Researcher: The target is an RCK N-terminal domain-containing protein from [Bacteroides] pectinophilus ATCC 43243.

Target sequence: MKSVLLIGLGRFGRHIAKKLNEMDHQVMAVDSDEERVNDVISYVTNAQIGDSTNEQFLSSLGIRNFDTCIVAIGDDFQSSLETASLLKELGAKR

Starting minibinder: NPPPYRTPNYPIRFVKTDMSKEELIQLLRDVLEDMGLEFDEDDISVEEEHDEDEGTTDYTFNIRAKQ

A model of the two together, with the target as the first chain:
Amino acid sequence: MKSVLLIGLGRFGRHIAKKLNEMDHQVMAVDSDEERVNDVISYVTNAQIGDSTNEQFLSSLGIRNFDTCIVAIGDDFQSSLETASLLKELGAKR
Amino acid sequence: NPPPYRTPNYPIRFVKTDMSKEELIQLLRDVLEDMGLEFDEDDISVEEEHDEDEGTTDYTFNIRAKQ
């Protein structure tokens, strides 16, 4: 059992969330689209609506508390890169 | 010009993970199967980036899920 942050709940991301739940992982799911978040809420541990390219929002999630962070943003390449870069910075030892 | 990213090439990034590469590949394989998508091992590329200070690894998987 691991604690997983999953960002991006498009068609690929929602399937990842479902699979992680089936593996008994604790999942926090994040997407800026409320309907996408509502679609997974029954099989994730927590869900939040927010902009993952916003550093203050990501910091509020407690990035260092997760064993793994997953970025599954498939419809916006720039958002995918920015989110991953922010996660690396917020998760870095300091 | 930015590269065309609308082709079926889906980047999945694992940041600060303690999961093994083999565990991640199996996870993605299971996900693709659940979606009804077929892929060969050549349709998944992976990039690794080690963080020597934390002893963690970042993975970027690019998945070409074409028929």

Modeller: Every structure and binding effect described here comes from computation, not from measurement.

Researcher: What happens with tyrosine in place of the binder's Ile12 and glutamate in place of Asp53?

Modeller: That mutant is predicted to bind more weakly. Ile12, on the binder's first strand, meets target Phe12, Ile16 and Ala72. Tyrosine loses Ile16, perhaps fitting this hydrophobic patch less well. Loop position 53 makes no lasting contact either way, though neither replacement is isolated.

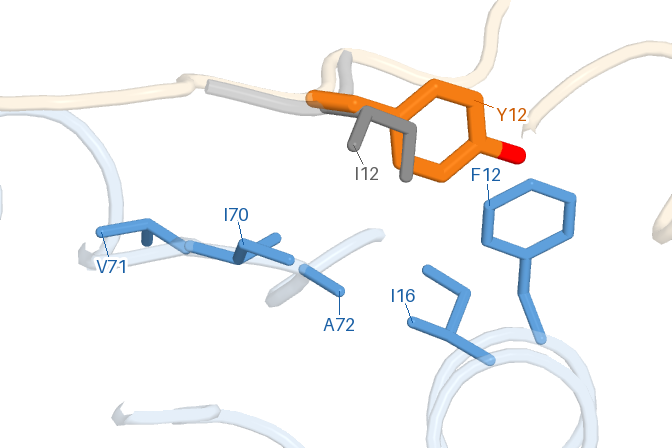
Tyrosine (orange) in place of Ile12 (gray), with target residues including Phe12, Ile16 and Ala72 in blue. In every panel, a dashed line is a polar contact in that particular model; the description keeps to bonds found in a majority of the models.

Researcher: And alanine in place of Leu32, with leucine in place of Met35?

Modeller: Predicted binding hardly moves, so the baseline stays. On the binder's first helix, Ala32 gives up target Phe12, while Leu35 keeps target Phe12 and His15 and adds Arg11. Losses and gains may cancel.

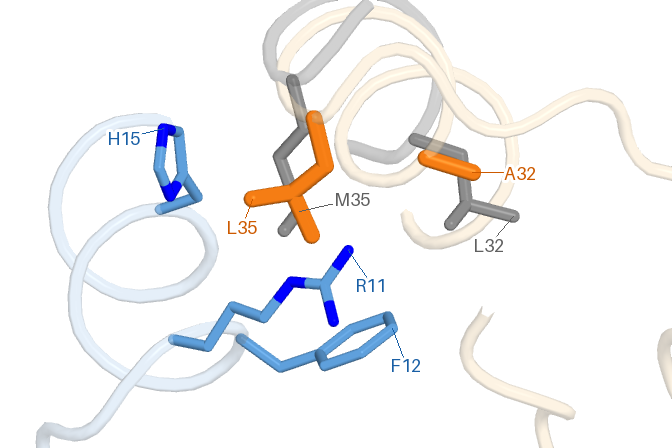
Alanine in place of Leu32 and leucine in place of Met35, beside target Arg11, Phe12 and His15.

Researcher: What about phenylalanine in place of Lys16 and alanine in place of Val31?

Modeller: This mutant is predicted to bind more tightly and becomes the baseline. At loop position 16, the ring trades lysine's hydrogen bond to the target Phe66 backbone for contacts with target Ile63, Cys69 and Arg94. On the helix, Ala31 exchanges target Lys19 for Phe12. Either replacement could improve nonpolar packing.

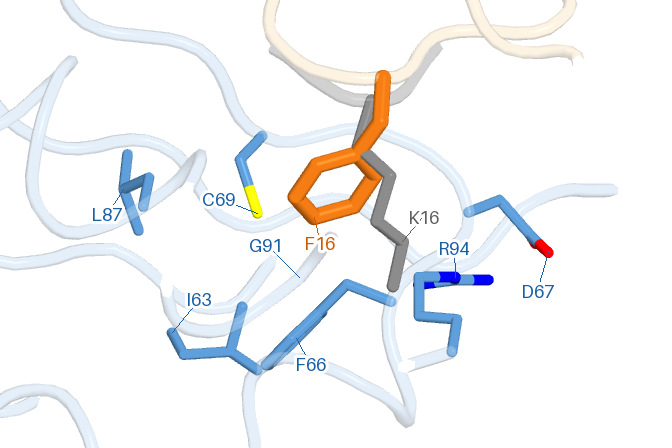
Phenylalanine in place of Lys16, near target Ile63, Cys69, Gly91 and Arg94.

Researcher: Tyrosine in place of Met19?

Modeller: Much weaker binding is predicted. This loop residue still meets target Lys2, and gains target Thr68 and a hydrogen bond to His25. Those contacts don't explain the drop.

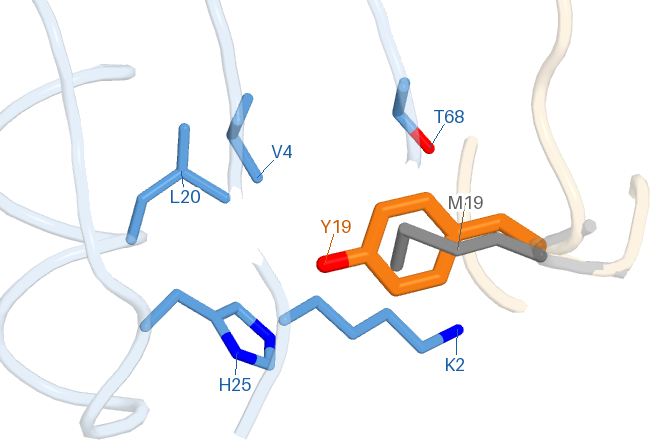
Tyrosine in place of Met19, near target Lys2, His25 and Thr68.

Researcher: How about leucine in place of Phe16 and phenylalanine in place of Asp58?

Modeller: The mutant is expected to bind more weakly. Leu16 forms a backbone hydrogen bond with target Cys69 but loses the ring's packing. Phe58, on the third strand, still touches target Lys88 but cannot keep aspartate's salt bridge. Either loss could matter.

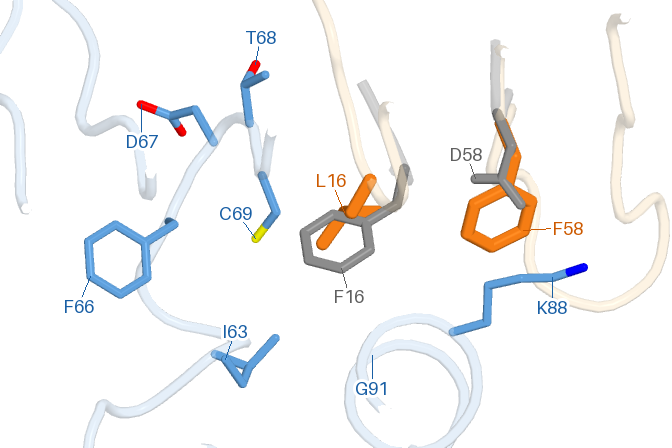
Leucine in place of Phe16 and phenylalanine in place of Asp58, with target Cys69 and Lys88.

Researcher: Threonine in place of Asp18?

Modeller: It is predicted to bind more tightly, and Thr18 joins the baseline. The loop surrenders a salt bridge to target Lys2, and threonine only grazes target Lys2, Asp67 and Thr68, so the contacts leave the gain unexplained.

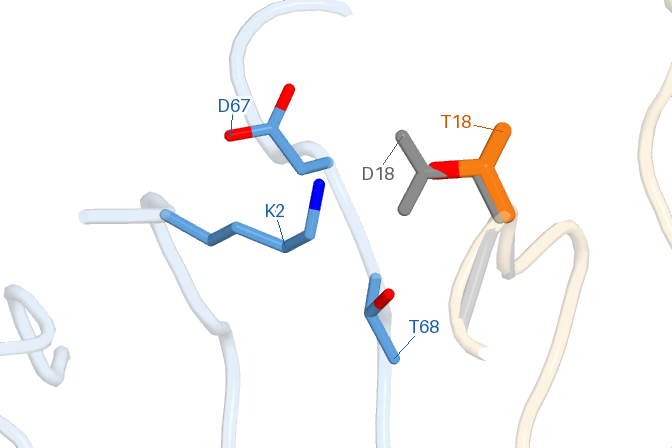
Threonine in place of Asp18, beside target Lys2, Asp67 and Thr68.

Researcher: What of isoleucine in place of Arg13 and leucine in place of Asp30?

Modeller: Predicted binding weakens sharply. The backbone hydrogen bond with target Val71 passes from binder position 13 to Phe14, suggesting that the strand slips along its partner. Helix position 30 touches target Lys19 before and after.

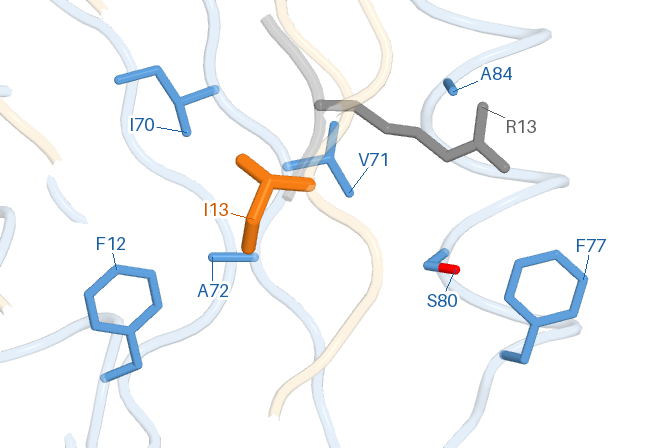
Isoleucine in place of Arg13, near target Phe12, Val71 and Ala72.

Researcher: Glutamate in place of Leu27?

Modeller: That is predicted to bind far more weakly, and its placement on the target is uncertain. Leu27 on the helix rests against target Leu20, where burying a charge would probably be costly.

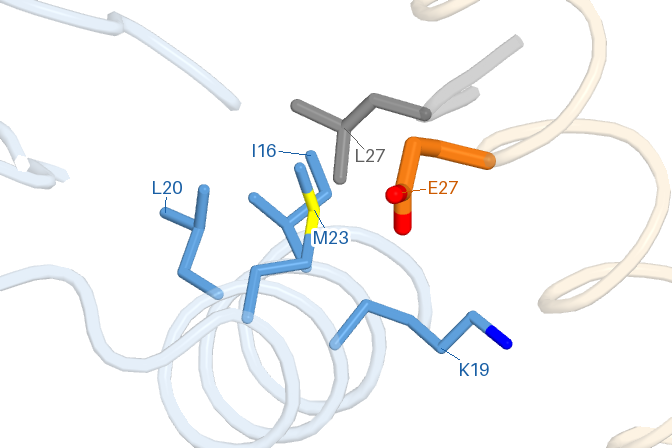
Glutamate in place of Leu27, with target Ile16, Lys19, Leu20 and Met23.

Researcher: And phenylalanine in place of Leu28?

Modeller: Modelled binding is much weaker. This helix position keeps target Phe12 and Ile16 and reaches Ile70, but binder Ile12 and Phe14 both lose that residue. The larger ring may crowd the strand aside.

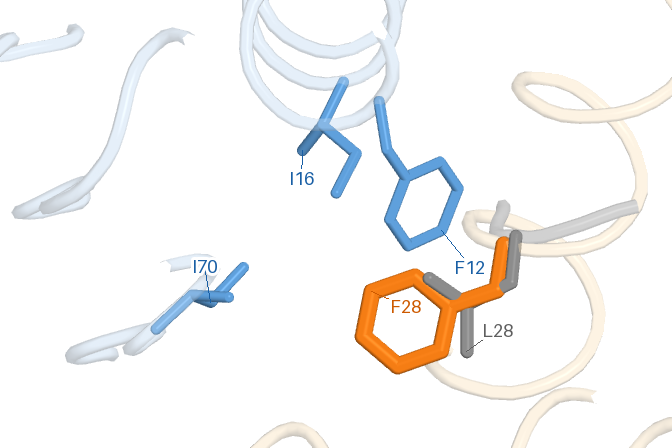
Phenylalanine in place of Leu28, beside target Phe12, Ile16 and Ile70.

Researcher: What does isoleucine in place of Arg13 do alone?

Modeller: It is predicted to bind far more weakly, even without Leu30. Binder Phe14 again takes over the bond to target Val71, and binder Ile12 leaves target Phe12, Ile16 and Ile70 for Phe77. The apparent slip probably costs the strand its hydrophobic anchor.

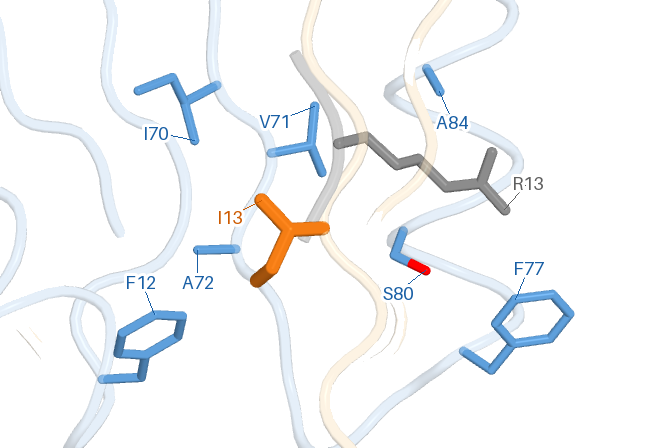
Isoleucine in place of Arg13, with target Phe12, Val71 and Phe77.

Researcher: And leucine in place of Phe16 by itself?

Modeller: Predicted affinity is about the same, and Phe16 stays. Leucine loses target Ile63 and Cys69, keeps Gly91 and adds Lys88. That points to Phe58 as the liability in the earlier pair, although the baseline has since changed.

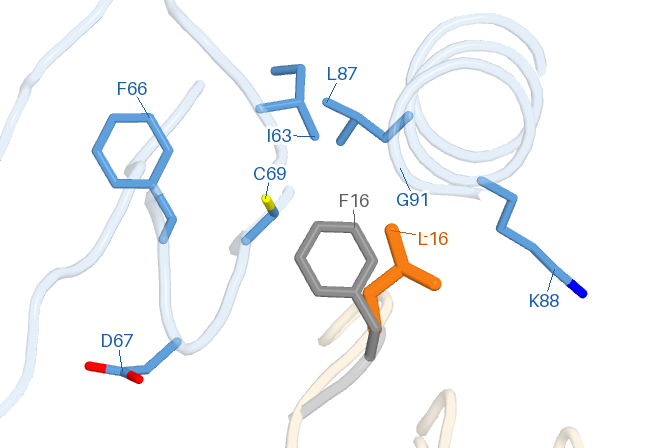
Leucine in place of Phe16, near target Ile63, Cys69, Lys88 and Gly91.

Researcher: Isoleucine in place of Leu32?

Modeller: The prediction is far weaker binding. Both side chains touch target Phe12, but binder Leu28 loses that contact and binder Ile12 loses target Ile70. Branching nearer the backbone may disturb how the helix sits.

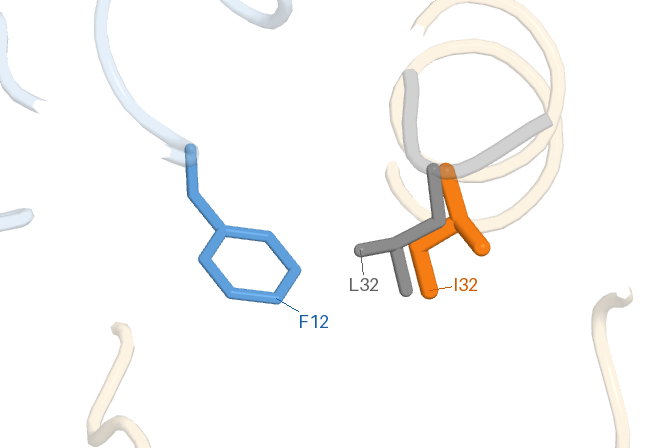
Isoleucine in place of Leu32, beside target Phe12.

Researcher: What about methionine in place of Arg13 and asparagine in place of Ala31?

Modeller: This mutant is expected to bind much more weakly, with no reliable structure to interpret. In the baseline, Arg13 pairs with the target Val71 backbone and Ala31 nestles against target His15 and Ile16. Either site could be disrupted.

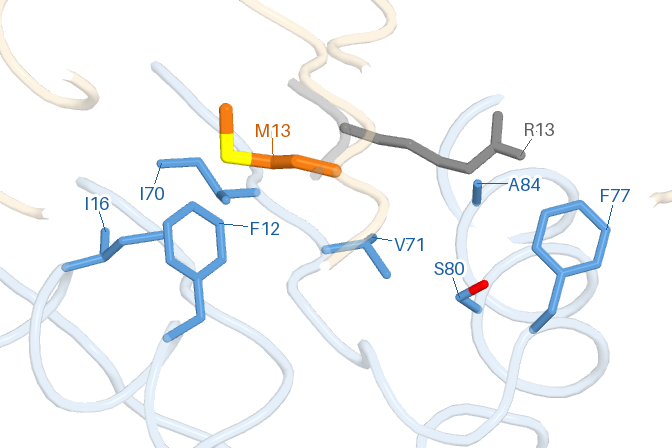
Methionine in place of Arg13, with target Ile70, Val71 and Phe77.

Researcher: Leucine in place of Phe14, with phenylalanine in place of Leu27?

Modeller: Computed binding falls steeply. Leu14 on the strand retains target Ile70, while Phe27 spreads from target Leu20 to Ile16, Lys19 and Met23. Binder Ile12 loses target Ile16 and Ile70, so the pair may unseat it.

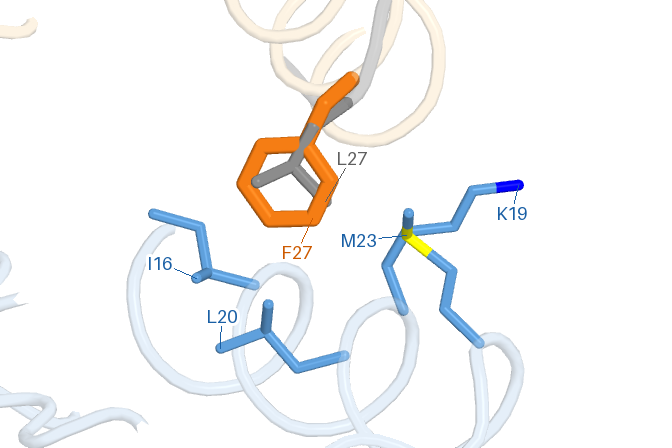
Phenylalanine in place of Leu27, near target Ile16, Lys19, Leu20 and Met23.

Researcher: Tyrosine in place of Val15?

Modeller: Tighter binding is predicted, making this the baseline. The strand keeps its backbone hydrogen bond to target Cys69 and its contact with Lys88, while exchanging target Leu87 for Val71 and Ala84. Binder Phe16 picks up that leucine, so the neighbouring rings may cover this largely nonpolar surface better.

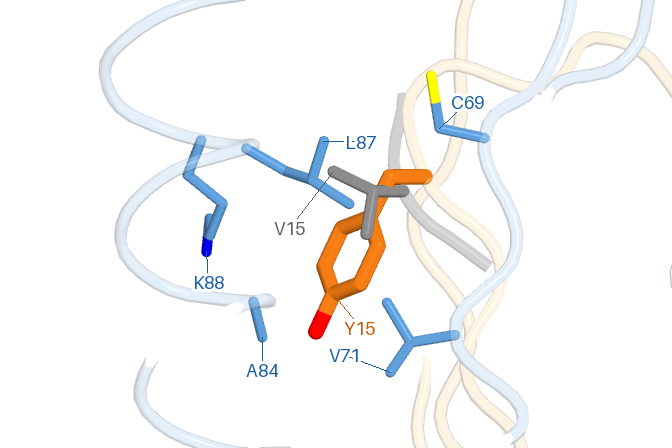
Tyrosine in place of Val15, with target Cys69, Val71, Ala84 and Lys88.

Researcher: Phenylalanine in place of Leu37?

Modeller: It is predicted to bind far more weakly. The loop leucine has no stable target contact, and the ring only brushes target Arg11. Binder Met35 loses its backbone hydrogen bond to that arginine, so the bulk may unsettle its neighbours.

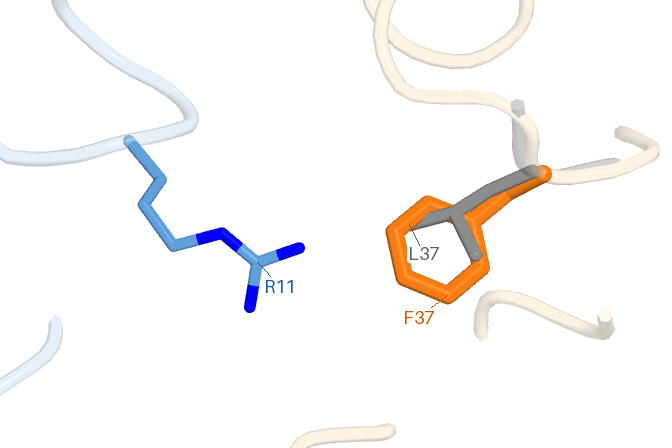
Phenylalanine in place of Leu37, near target Arg11.

Researcher: How about phenylalanine in place of Arg13 and glutamine in place of Ala31?

Modeller: A large loss of affinity is predicted. Phe13 preserves the backbone bond to target Val71 and adds Ala84. Gln31 hydrogen-bonds to the target Phe12 backbone but loses Ile16. A longer polar side chain may fit poorly there, though the two effects can't be separated.

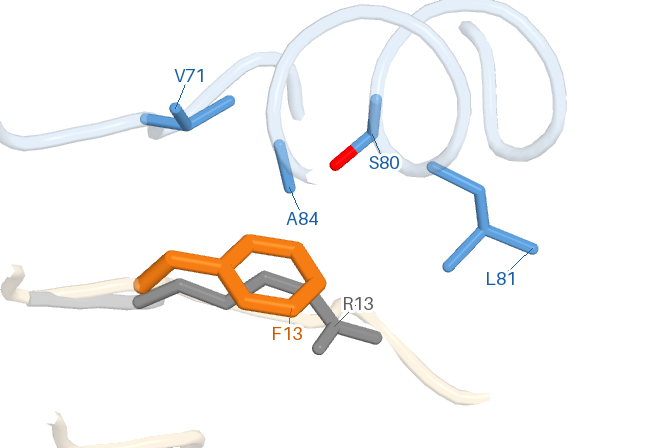
Phenylalanine in place of Arg13, beside target Val71 and Ala84.

Researcher: And tyrosine in place of Pro11, with isoleucine in place of Arg13?

Modeller: Predicted binding is essentially level, so the baseline stands. Pro11 on the first strand touches target Gly74, whereas Tyr11 makes a backbone hydrogen bond with target Ile73. Ile13 now keeps the bond to target Val71. Unlike proline, tyrosine has a backbone NH, and the extended pairing may hold the strand in register, though this baseline also carries Tyr15.

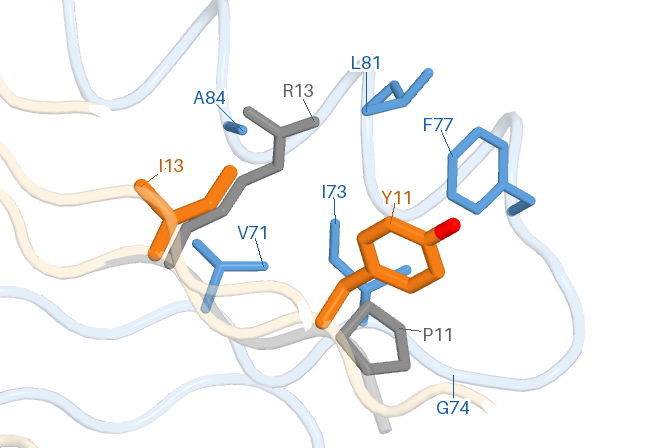
Tyrosine in place of Pro11 and isoleucine in place of Arg13, with target Val71, Ile73 and Gly74.

Researcher: Which design comes out best overall?

Modeller: The one carrying Tyr15, Phe16, Thr18 and Ala31. It is predicted to bind far more tightly than the start, with a confidently modelled interface.

Final sequence: NPPPYRTPNYPIRFYFTTMSKEELIQLLRDALEDMGLEFDEDDISVEEEHDEDEGTTDYTFNIRAKQ

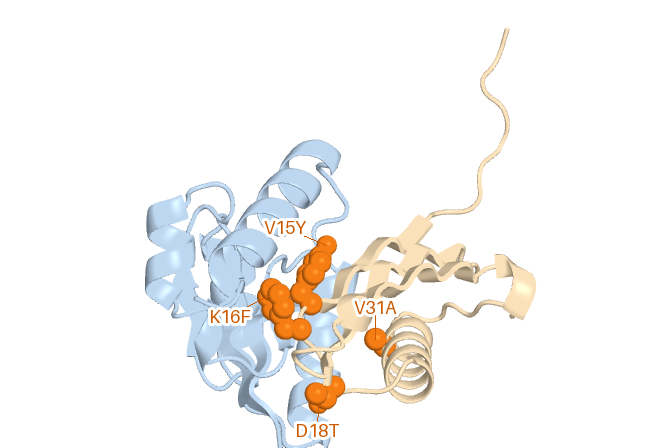
The final complex, with the target pale blue, the binder pale orange and the changed side chains as orange spheres.

Researcher: So what does this target want from a binder?

Modeller: The predictions favor a strand paired to target Val71 and Cys69 through the backbone of binder positions 13 and 15, with binder Ile12 seated among target Phe12, Ile16, Ile70 and Ala72. Arginine is the safest choice at 13, as isoleucine is tolerated only in the mutant that also has Tyr11 and Tyr15. They favor tyrosine at 15, phenylalanine or leucine at 16, and threonine over aspartate at 18.

On the binder's helix, they favor leucines at 27, 28 and 32 against target Leu20 and Phe12, and accommodate a small alanine at 31, although its contribution is never isolated. They disfavor negative charge at 27, isoleucine at 32, and aromatic replacements at 19, 28 and 37. Extra contacts at one position appear to count for little when they displace the strand from its hydrophobic seat.